Interviewer: The target is the DNA sulfur modification protein DndE, from Bacillota.

Target sequence: MQFRLRTSGKAQELLLELKNATKITPNILSRYAIALSVKQQKPLEELEYDVSGLEFNRHVLTGNFDATFKSLISQREERELTDEEYFPHYIKLHLERGIRMLKAEYDYAGNTEKFLINLMNYAEGGTL

Starting binder sequence: EDLDLDDEDEDEEDEEEELEEKKFMYFLKYVYRYWFGKPNEESLEKFLKNYKRNQKKQANPEERKEQLEFFEEAFEEFKEEN

In silico complex, binder last:
């Protein structure tokens, strides 16, 4: 029964950069990051990340979407996951990959306003 | 320092939290539709089955109902678009 997750130092760095740029808190940015990673068709790699970064309580990280994330990740893995496989194992991998993806989306957009518009355009139809 | 504006600030905070949740629900709609490629009824039904199983452990009943309705509505919109 695991209720805490700590990011890598690099993930903390990226989250704080994104927070400063967008004014969105790291826990909310992390939810977007996890969703981006779950969307990514490339296989999720079993990478080893350090644990020198931000610490999240599970309910702070996932909020009202814990069941949603577990369901999306389970469907992606094509099997029922145990709670310990879901958290912290799979959600940590998706979070680490997703933070890097989210940062890349920000860099591509070039500024906060375009970044937010691009995220909302993904919600409307997945174009651009 | 004593900030006795909590009652009024609480209402504003609740509205901002609801707005953030709605924004993220919209983003999840994108993930859901895009992730499944050309999603079909089977893919949606599997997700809803998993969600119902998982939400019994974690979400309160009102939140579960709202999220289920959102995902079901998103699926109906998908069927109308395809």
């Amino acid at each position: 029964m695991q209720f805490r997750l700590r990011t890598s130092g690099k993930a903390q760095e990226l989250l704080l950069e994104l927070k400063n740029a967008t004014k969105i808190t790291p826990n909310i940015l992390s939810r977007y990051a996890i969703a981006l990673s779950v969307k990514q068709q490339k296989p999720l790699e079993e990478l080893e990340y350090d644990v020198s970064g931000l610490e999240f309580n599970r309910h702070v990280l996932t909020g009202n979407f814990d069941a949603t994330f577990k369901s999306l990740i389970s469907q992606r893995e094509e099997r029922e996951l145990t709670d310990e496989e879901y958290f912290p194992h799979y959600i940590k991998l998706h979070l680490e990959r997703g933070i890097r993806m989210l940062k890349a989306e920000y860099d591509y957009a070039g500024n906060t306003e375009k970044f937010l518009i691009n995220l909302m355009n993904y919600a409307e139809g997945g174009t651009l | 320092e004593d900030l006795d504006l909590d009652d009024e600030d609480e209402d504003e905070e609740d509205e901002e939290e609801e707005l953030e949740e709605k924004k993220f629900m919209y983003f999840l709609k994108y993930v859901y539709r895009y992730w499944f490629g050309k999603p079909n009824e089977e893919s949606l039904e599997k997700f809803l089955k998993n969600y119902k199983r998982n939400q019994k452990k974690q979400a309160n009943p009102e939140e579960r109902k709202e999220q289920l309705e959102f995902f079901e509505e998103a699926f109906e919109e998908f069927k109308e678009e395809n």

Designer: The structures and binding outcomes here are all computed predictions, with no measured affinities behind them.

Interviewer: What is the predicted binding consequence of the Y26I+F47K+N54Q variant?

Designer: Decline. In the parent sequence, binder F47 lies against target S71 and L72, N54 hydrogen-bonds to target S71, and Y26 only grazes target A123. The variant has no reliable pose. Lysine may put a charge where a nonpolar ring fits, but the mutations can't be judged separately.

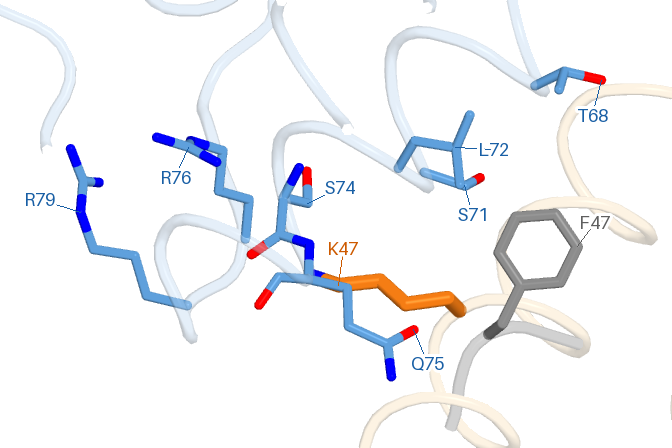
F47K overlaid on the parent pose near target S71, L72 and Q75, with the old side chain gray, the new one orange and target residues blue. Throughout, dashed lines are the polar contacts of just the one model drawn; the discussion ignores those that don't recur across predictions.

Interviewer: Good or bad for predicted binding: E21L+S43A+K46E?

Designer: Bad. Binder E21 rests on target F65, while S43 makes a backbone hydrogen bond with target Q75, which K46 only brushes. Leucine would seem a reasonable neighbor for phenylalanine, yet the variant can't be placed with confidence, and the old contacts don't say why.

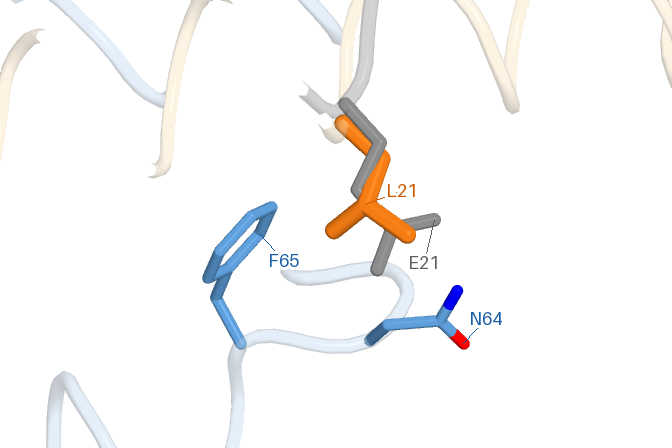
E21L beside target N64 and F65.

Interviewer: Is the binder expected to bind better or worse after K23L+F27W+W35D?

Designer: Worse, apparently, and its pose is uncertain. On the binder's first helix, K23 hardly reaches the target, but F27 sits among target Y32, A35, L36 and Y122, and W35 covers target V38, K39, Q75 and R76. Tryptophan could crowd the first site, and aspartate offers little surface for the second.

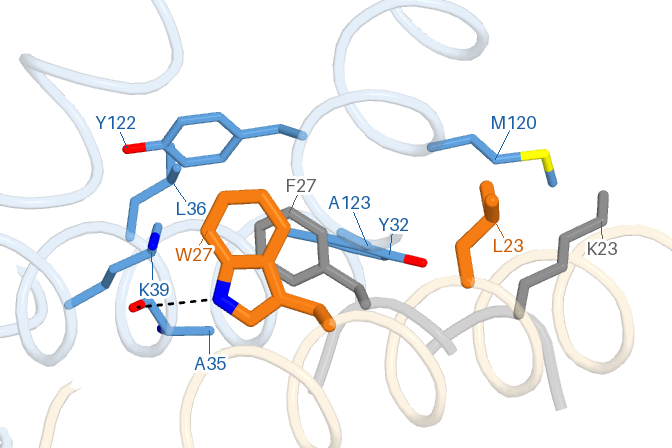
F27W and K23L with target Y32, L36, M120 and Y122.

Interviewer: Consider L28N+Y30W+Q58K. Does it raise, lower or preserve modelled binding?

Designer: Lowers it sharply, leaving no dependable pose. Binder L28 packs against target F65 and T68, Y30 hydrogen-bonds to target K39, and loop residue Q58 is peripheral. A polar asparagine on that nonpolar patch is a plausible cost, as is losing the tyrosine hydroxyl.

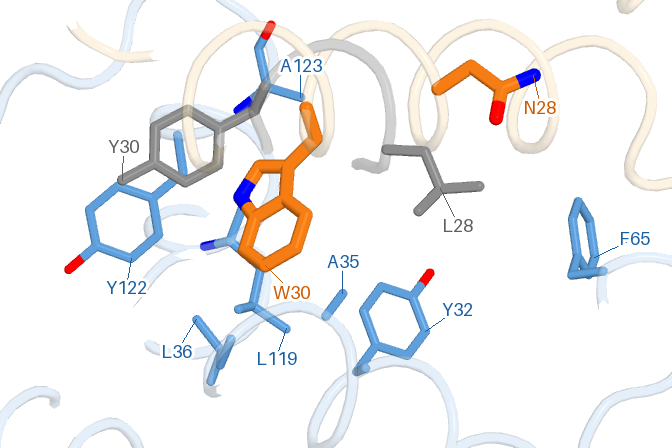
Y30W and L28N overlaid on the parent pose, near target A35, F65 and Y122.

Interviewer: Can I order F24V+Y30G+Y51T without worrying about losing binding?

Designer: No, binding is predicted to drop. Binder F24 fills the space by target R31, Y32, A35, F65 and F69, Y30 leans on target K39 and Y122, and Y51 covers target A67 and T68. All the replacements are smaller, and glycine favors helices poorly, which together may explain why no clear pose emerges.

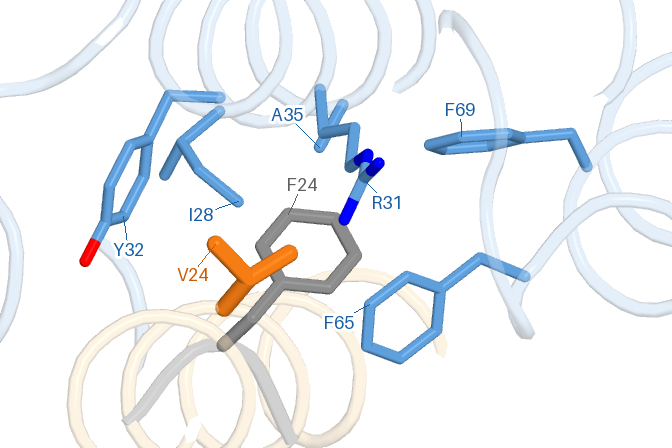
F24V among target R31, Y32, F65 and F69.

Interviewer: Give me a verdict on the computed effect of F27M+R33A+F36L.

Designer: Decline. Binder R33 has no steady partner, while F36, in a loop, rests on target Q75. Methionine and leucine keep positions 27 and 36 hydrophobic but give up the flat rings. Shape may matter, though without a trustworthy pose that is a guess.

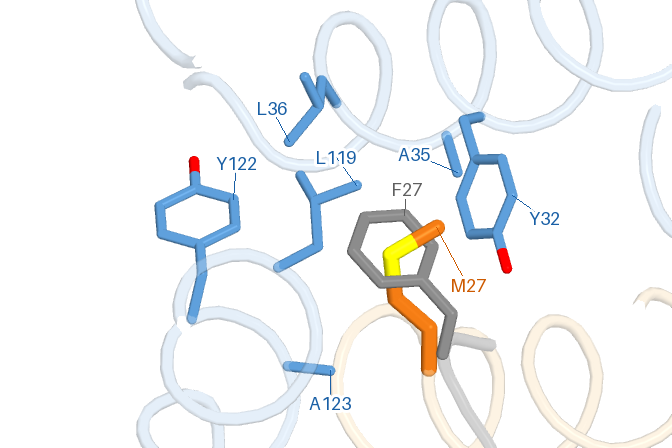
F27M near target Y32, A35, L36 and Y122.

Interviewer: Is Y30Q+F36H+F71E good or bad for binding in the predictions?

Designer: Very bad. The parent sequence sets binder Y30 against target K39 and Y122, F36 against target Q75, and F71, on the third helix, against target T68. Each becomes more polar, and the placement becomes uncertain. Burying F71's replacement, a charged glutamate, could be especially costly.

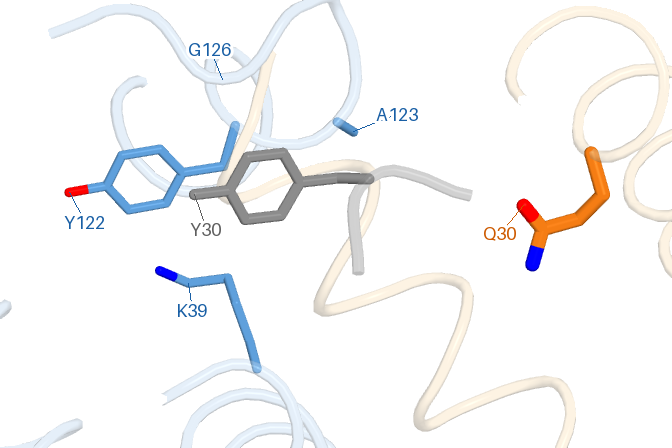
Y30Q overlaid on the parent pose beside target K39, Y122 and A123.

Interviewer: Would predicted binding be better or worse after F27Y+Y51H+F71M?

Designer: Much worse, with no settled pose. Tyrosine brings a hydroxyl into binder F27's largely hydrophobic site, while the other mutations change both rings that meet target T68. Any of these could be responsible.

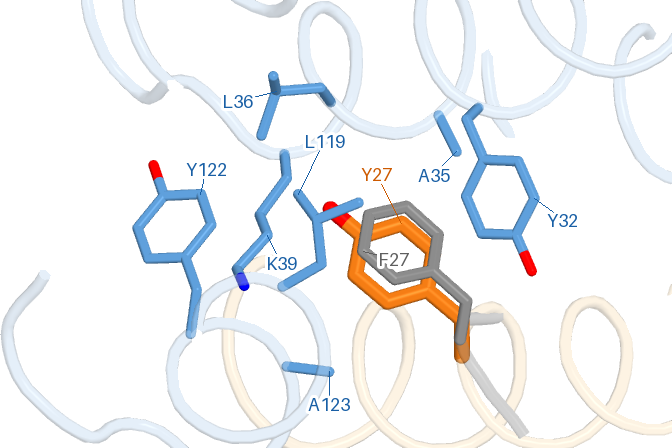
F27Y among target Y32, L36, L119 and Y122.

Interviewer: Take F24I+N50I+E63I. Does computed binding rise, fall or hold?

Designer: It rises, and this becomes the parent sequence. Binder I24 keeps target R31, Y32 and F65 but leaves A35 and F69. Position 50 moves from target S71 to E80, and I63 still touches target N64, without the hydrogen bond.

The pose also shifts. Binder E17 gains a salt bridge to target R31, E20 a hydrogen bond to target Y32, and Y26 one to target E124, while F27 leaves target Y32 and Y30 leaves target K39 and Y122. The smaller I24 may permit this reseating, but no mutation is isolated, and valine there was part of a weaker variant.

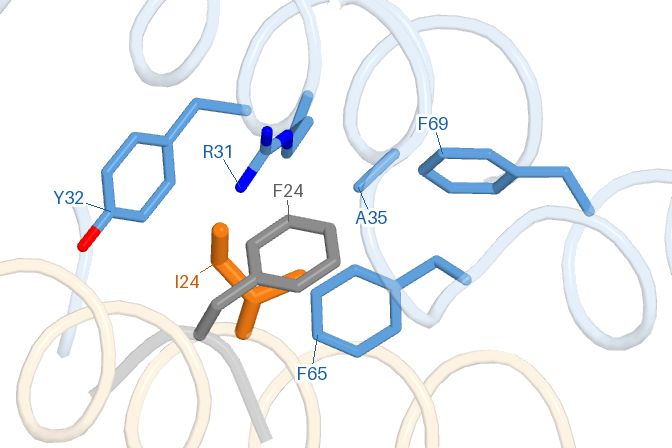
F24I with target R31, Y32, A35, F65 and F69.

Interviewer: Could I order I50L+Y51L+Q67A and expect to keep binding?

Designer: No, the prediction is a drop. Binder L50 adds contact with target Q75, but L51 loses tyrosine's packing and hydrogen bond with target T68. Alanine can't make Q67's hydrogen bonds to target T68 and the N64 backbone. The binder's E17 and Y26 also lose their links to target R31 and E124, so the cost may be spread over several polar contacts.

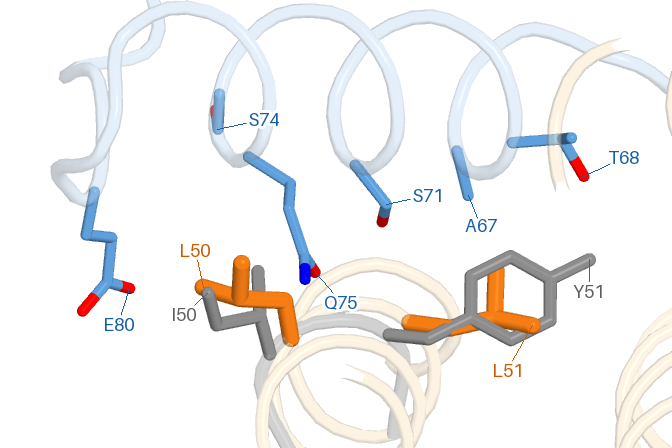
Y51L and I50L near target A67, T68, S71 and E80.

Interviewer: Sum up the predicted effect of G37Q on binding.

Designer: Decline. This binder loop glycine has no steady contact, and glutamine only skims target Q41. Elsewhere, binder Y26 loses target E124 and L28 loses target L72. The mutation seems to disturb the fit in this parent sequence while adding little locally.

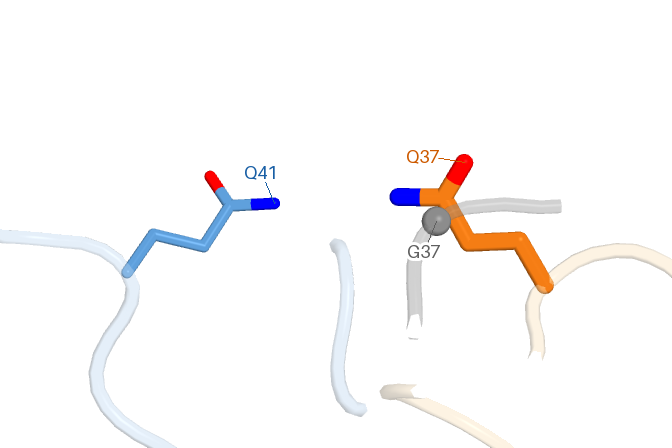
G37Q beside target Q41, with the old binder overlaid on the new pose.

Interviewer: E21K+W35K+N54Y: good or bad for modelled binding?

Designer: Very bad, and no pose is convincing. Binder E21 hydrogen-bonds to target N64, and N54 to target S71, where tyrosine may be too bulky. W35 lies against target K39 and R76, so a lysine there might be repelled.

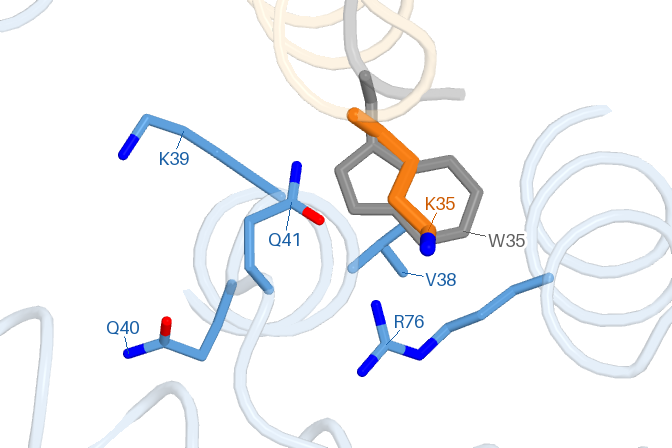
W35K near target V38, K39 and R76.

Interviewer: Should the binder bind better or worse after F47L?

Designer: Much worse, by the prediction. Binder F47, on the second helix, spans target S71, L72 and Q75. Leucine is also hydrophobic, yet this mutation alone leaves the pose in doubt. I infer that the site needs the ring's breadth.

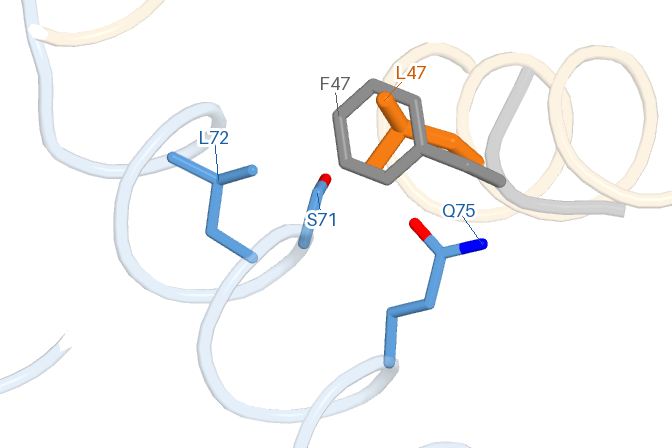
F47L with target S71, L72 and Q75.

Interviewer: Consider W35Q+G37Q+Y51L. Is binding predicted to be raised, lowered or preserved?

Designer: Raised, so these mutations join the parent sequence. Binder position 35 gives up target V38, K39 and R76 for Q75, and V31 gains target A35. L51 still packs against target A67, T68 and S71, without the hydrogen bond, and Q37 only grazes target Q41.

Removing the bulky tryptophan may let the first helix settle differently. But G37Q was unfavorable alone and Y51L appeared in a weaker variant, so the gain belongs to the combination.

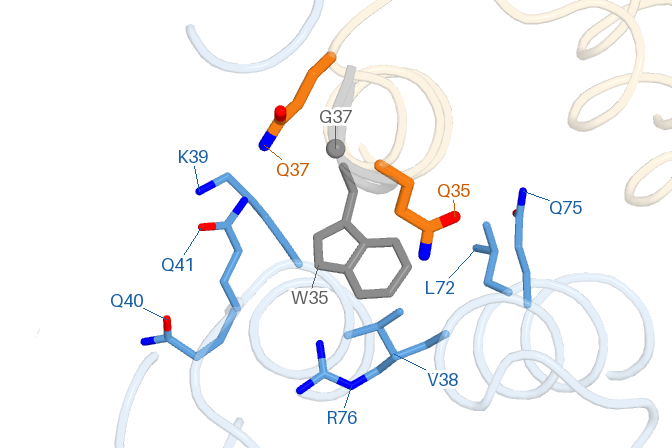
W35Q and G37Q near target K39, Q41, L72 and Q75.

Interviewer: Can I order M25L+L51W+Q67N without risking binding?

Designer: No, expect a steep drop, with no credible pose. Binder M25 rests on target F65, L51 fits against target A67, T68 and S71, and Q67 hydrogen-bonds to target N64 and T68. Tryptophan may overfill its site, and the shorter asparagine may not reach glutamine's partners.

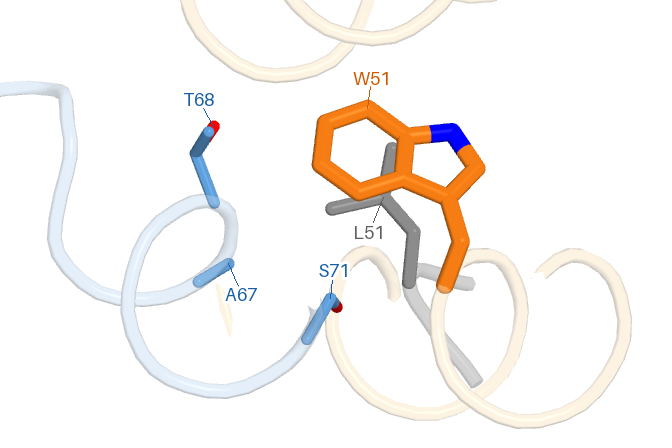
L51W with target A67, T68 and S71.

Interviewer: What is your prediction for binding with S43E?

Designer: Improvement, a large one, and it enters the parent sequence. Serine and glutamate alike barely reach target Q75, and the gain is elsewhere, as binder Y34 packs against target E124. Glutamate might stabilize the start of the binder's second helix, but the contacts don't explain so large an effect.

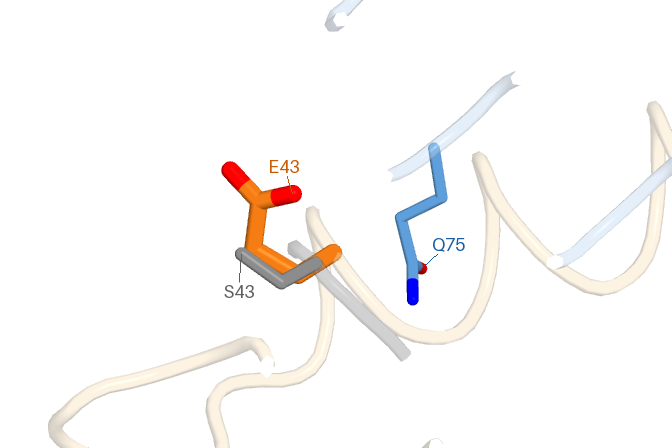
S43E beside target Q75.

Interviewer: Is Y34L+E41Y+F47L predicted to be good or bad for binding?

Designer: Very bad. Binder Y34 packs against target E124 and G125 and hydrogen-bonds to the E124 backbone, whereas leucine only brushes target K39 and Q41. Position 41 has no steady contact either way, and L47 loses target S71.

Binder L28 and V31 also leave target L72, and Y26 loses its hydrogen bond to target E124. New contacts, including binder E43's hydrogen bond to target Q75, apparently don't compensate. F47L's earlier result makes it a suspect, though Y34L may contribute.

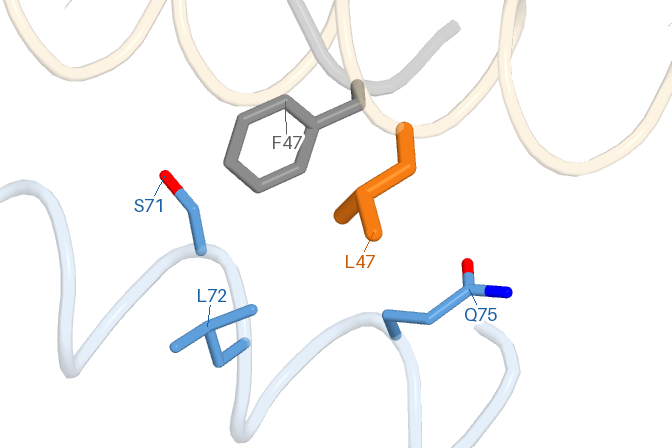
F47L among target S71, L72 and Q75.

Interviewer: Which design comes out best overall?

Designer: The one carrying F24I+W35Q+G37Q+S43E+N50I+Y51L+E63I. It is predicted to bind far better than the start, with a confidently modelled interface.

Final binder sequence: EDLDLDDEDEDEEDEEEELEEKKIMYFLKYVYRYQFQKPNEEELEKFLKILKRNQKKQANPEIRKEQLEFFEEAFEEFKEEN

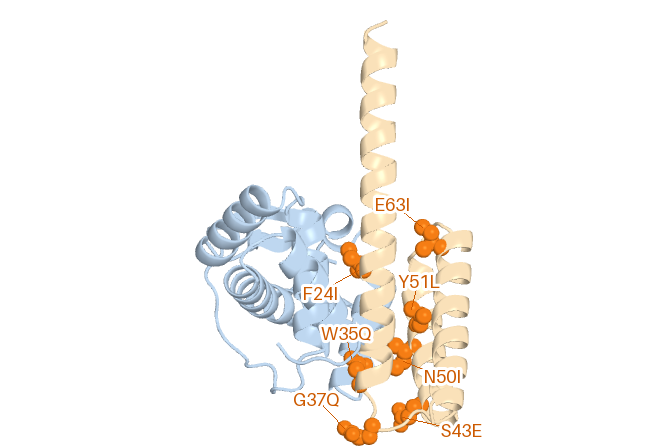
The whole final complex, with the target pale blue, the binder pale orange and side chains that differ from the start as orange spheres.

Interviewer: What does this target want from a binder?

Designer: The predictions favor a hydrophobic face on the first helix, with binder I24, M25, F27, L28 and V31 covering target Y32, A35, L36, F65, F69 and L72. On the second helix, they favor phenylalanine at 47 against target S71, L72 and Q75, and accept leucine at 51.

Polar contacts surround that core. Binder E17 and R53 form salt bridges with target R31 and E80, tyrosines 26 and 34 hydrogen-bond to target E124, and the amides of Q35, N54 and Q67 reach target Q75, S71 and T68 respectively. Glutamate is favored at 43 despite its minimal contact.

The clearest thing to avoid is shrinking F47 to leucine, and G37Q is unfavorable without its companions. Variants that charge position 35, replace F27 or Y30, shorten Q67, or put polar side chains at 28 or 71 also fare worse in the predictions, though those warnings are softer because each comes from mutations made together.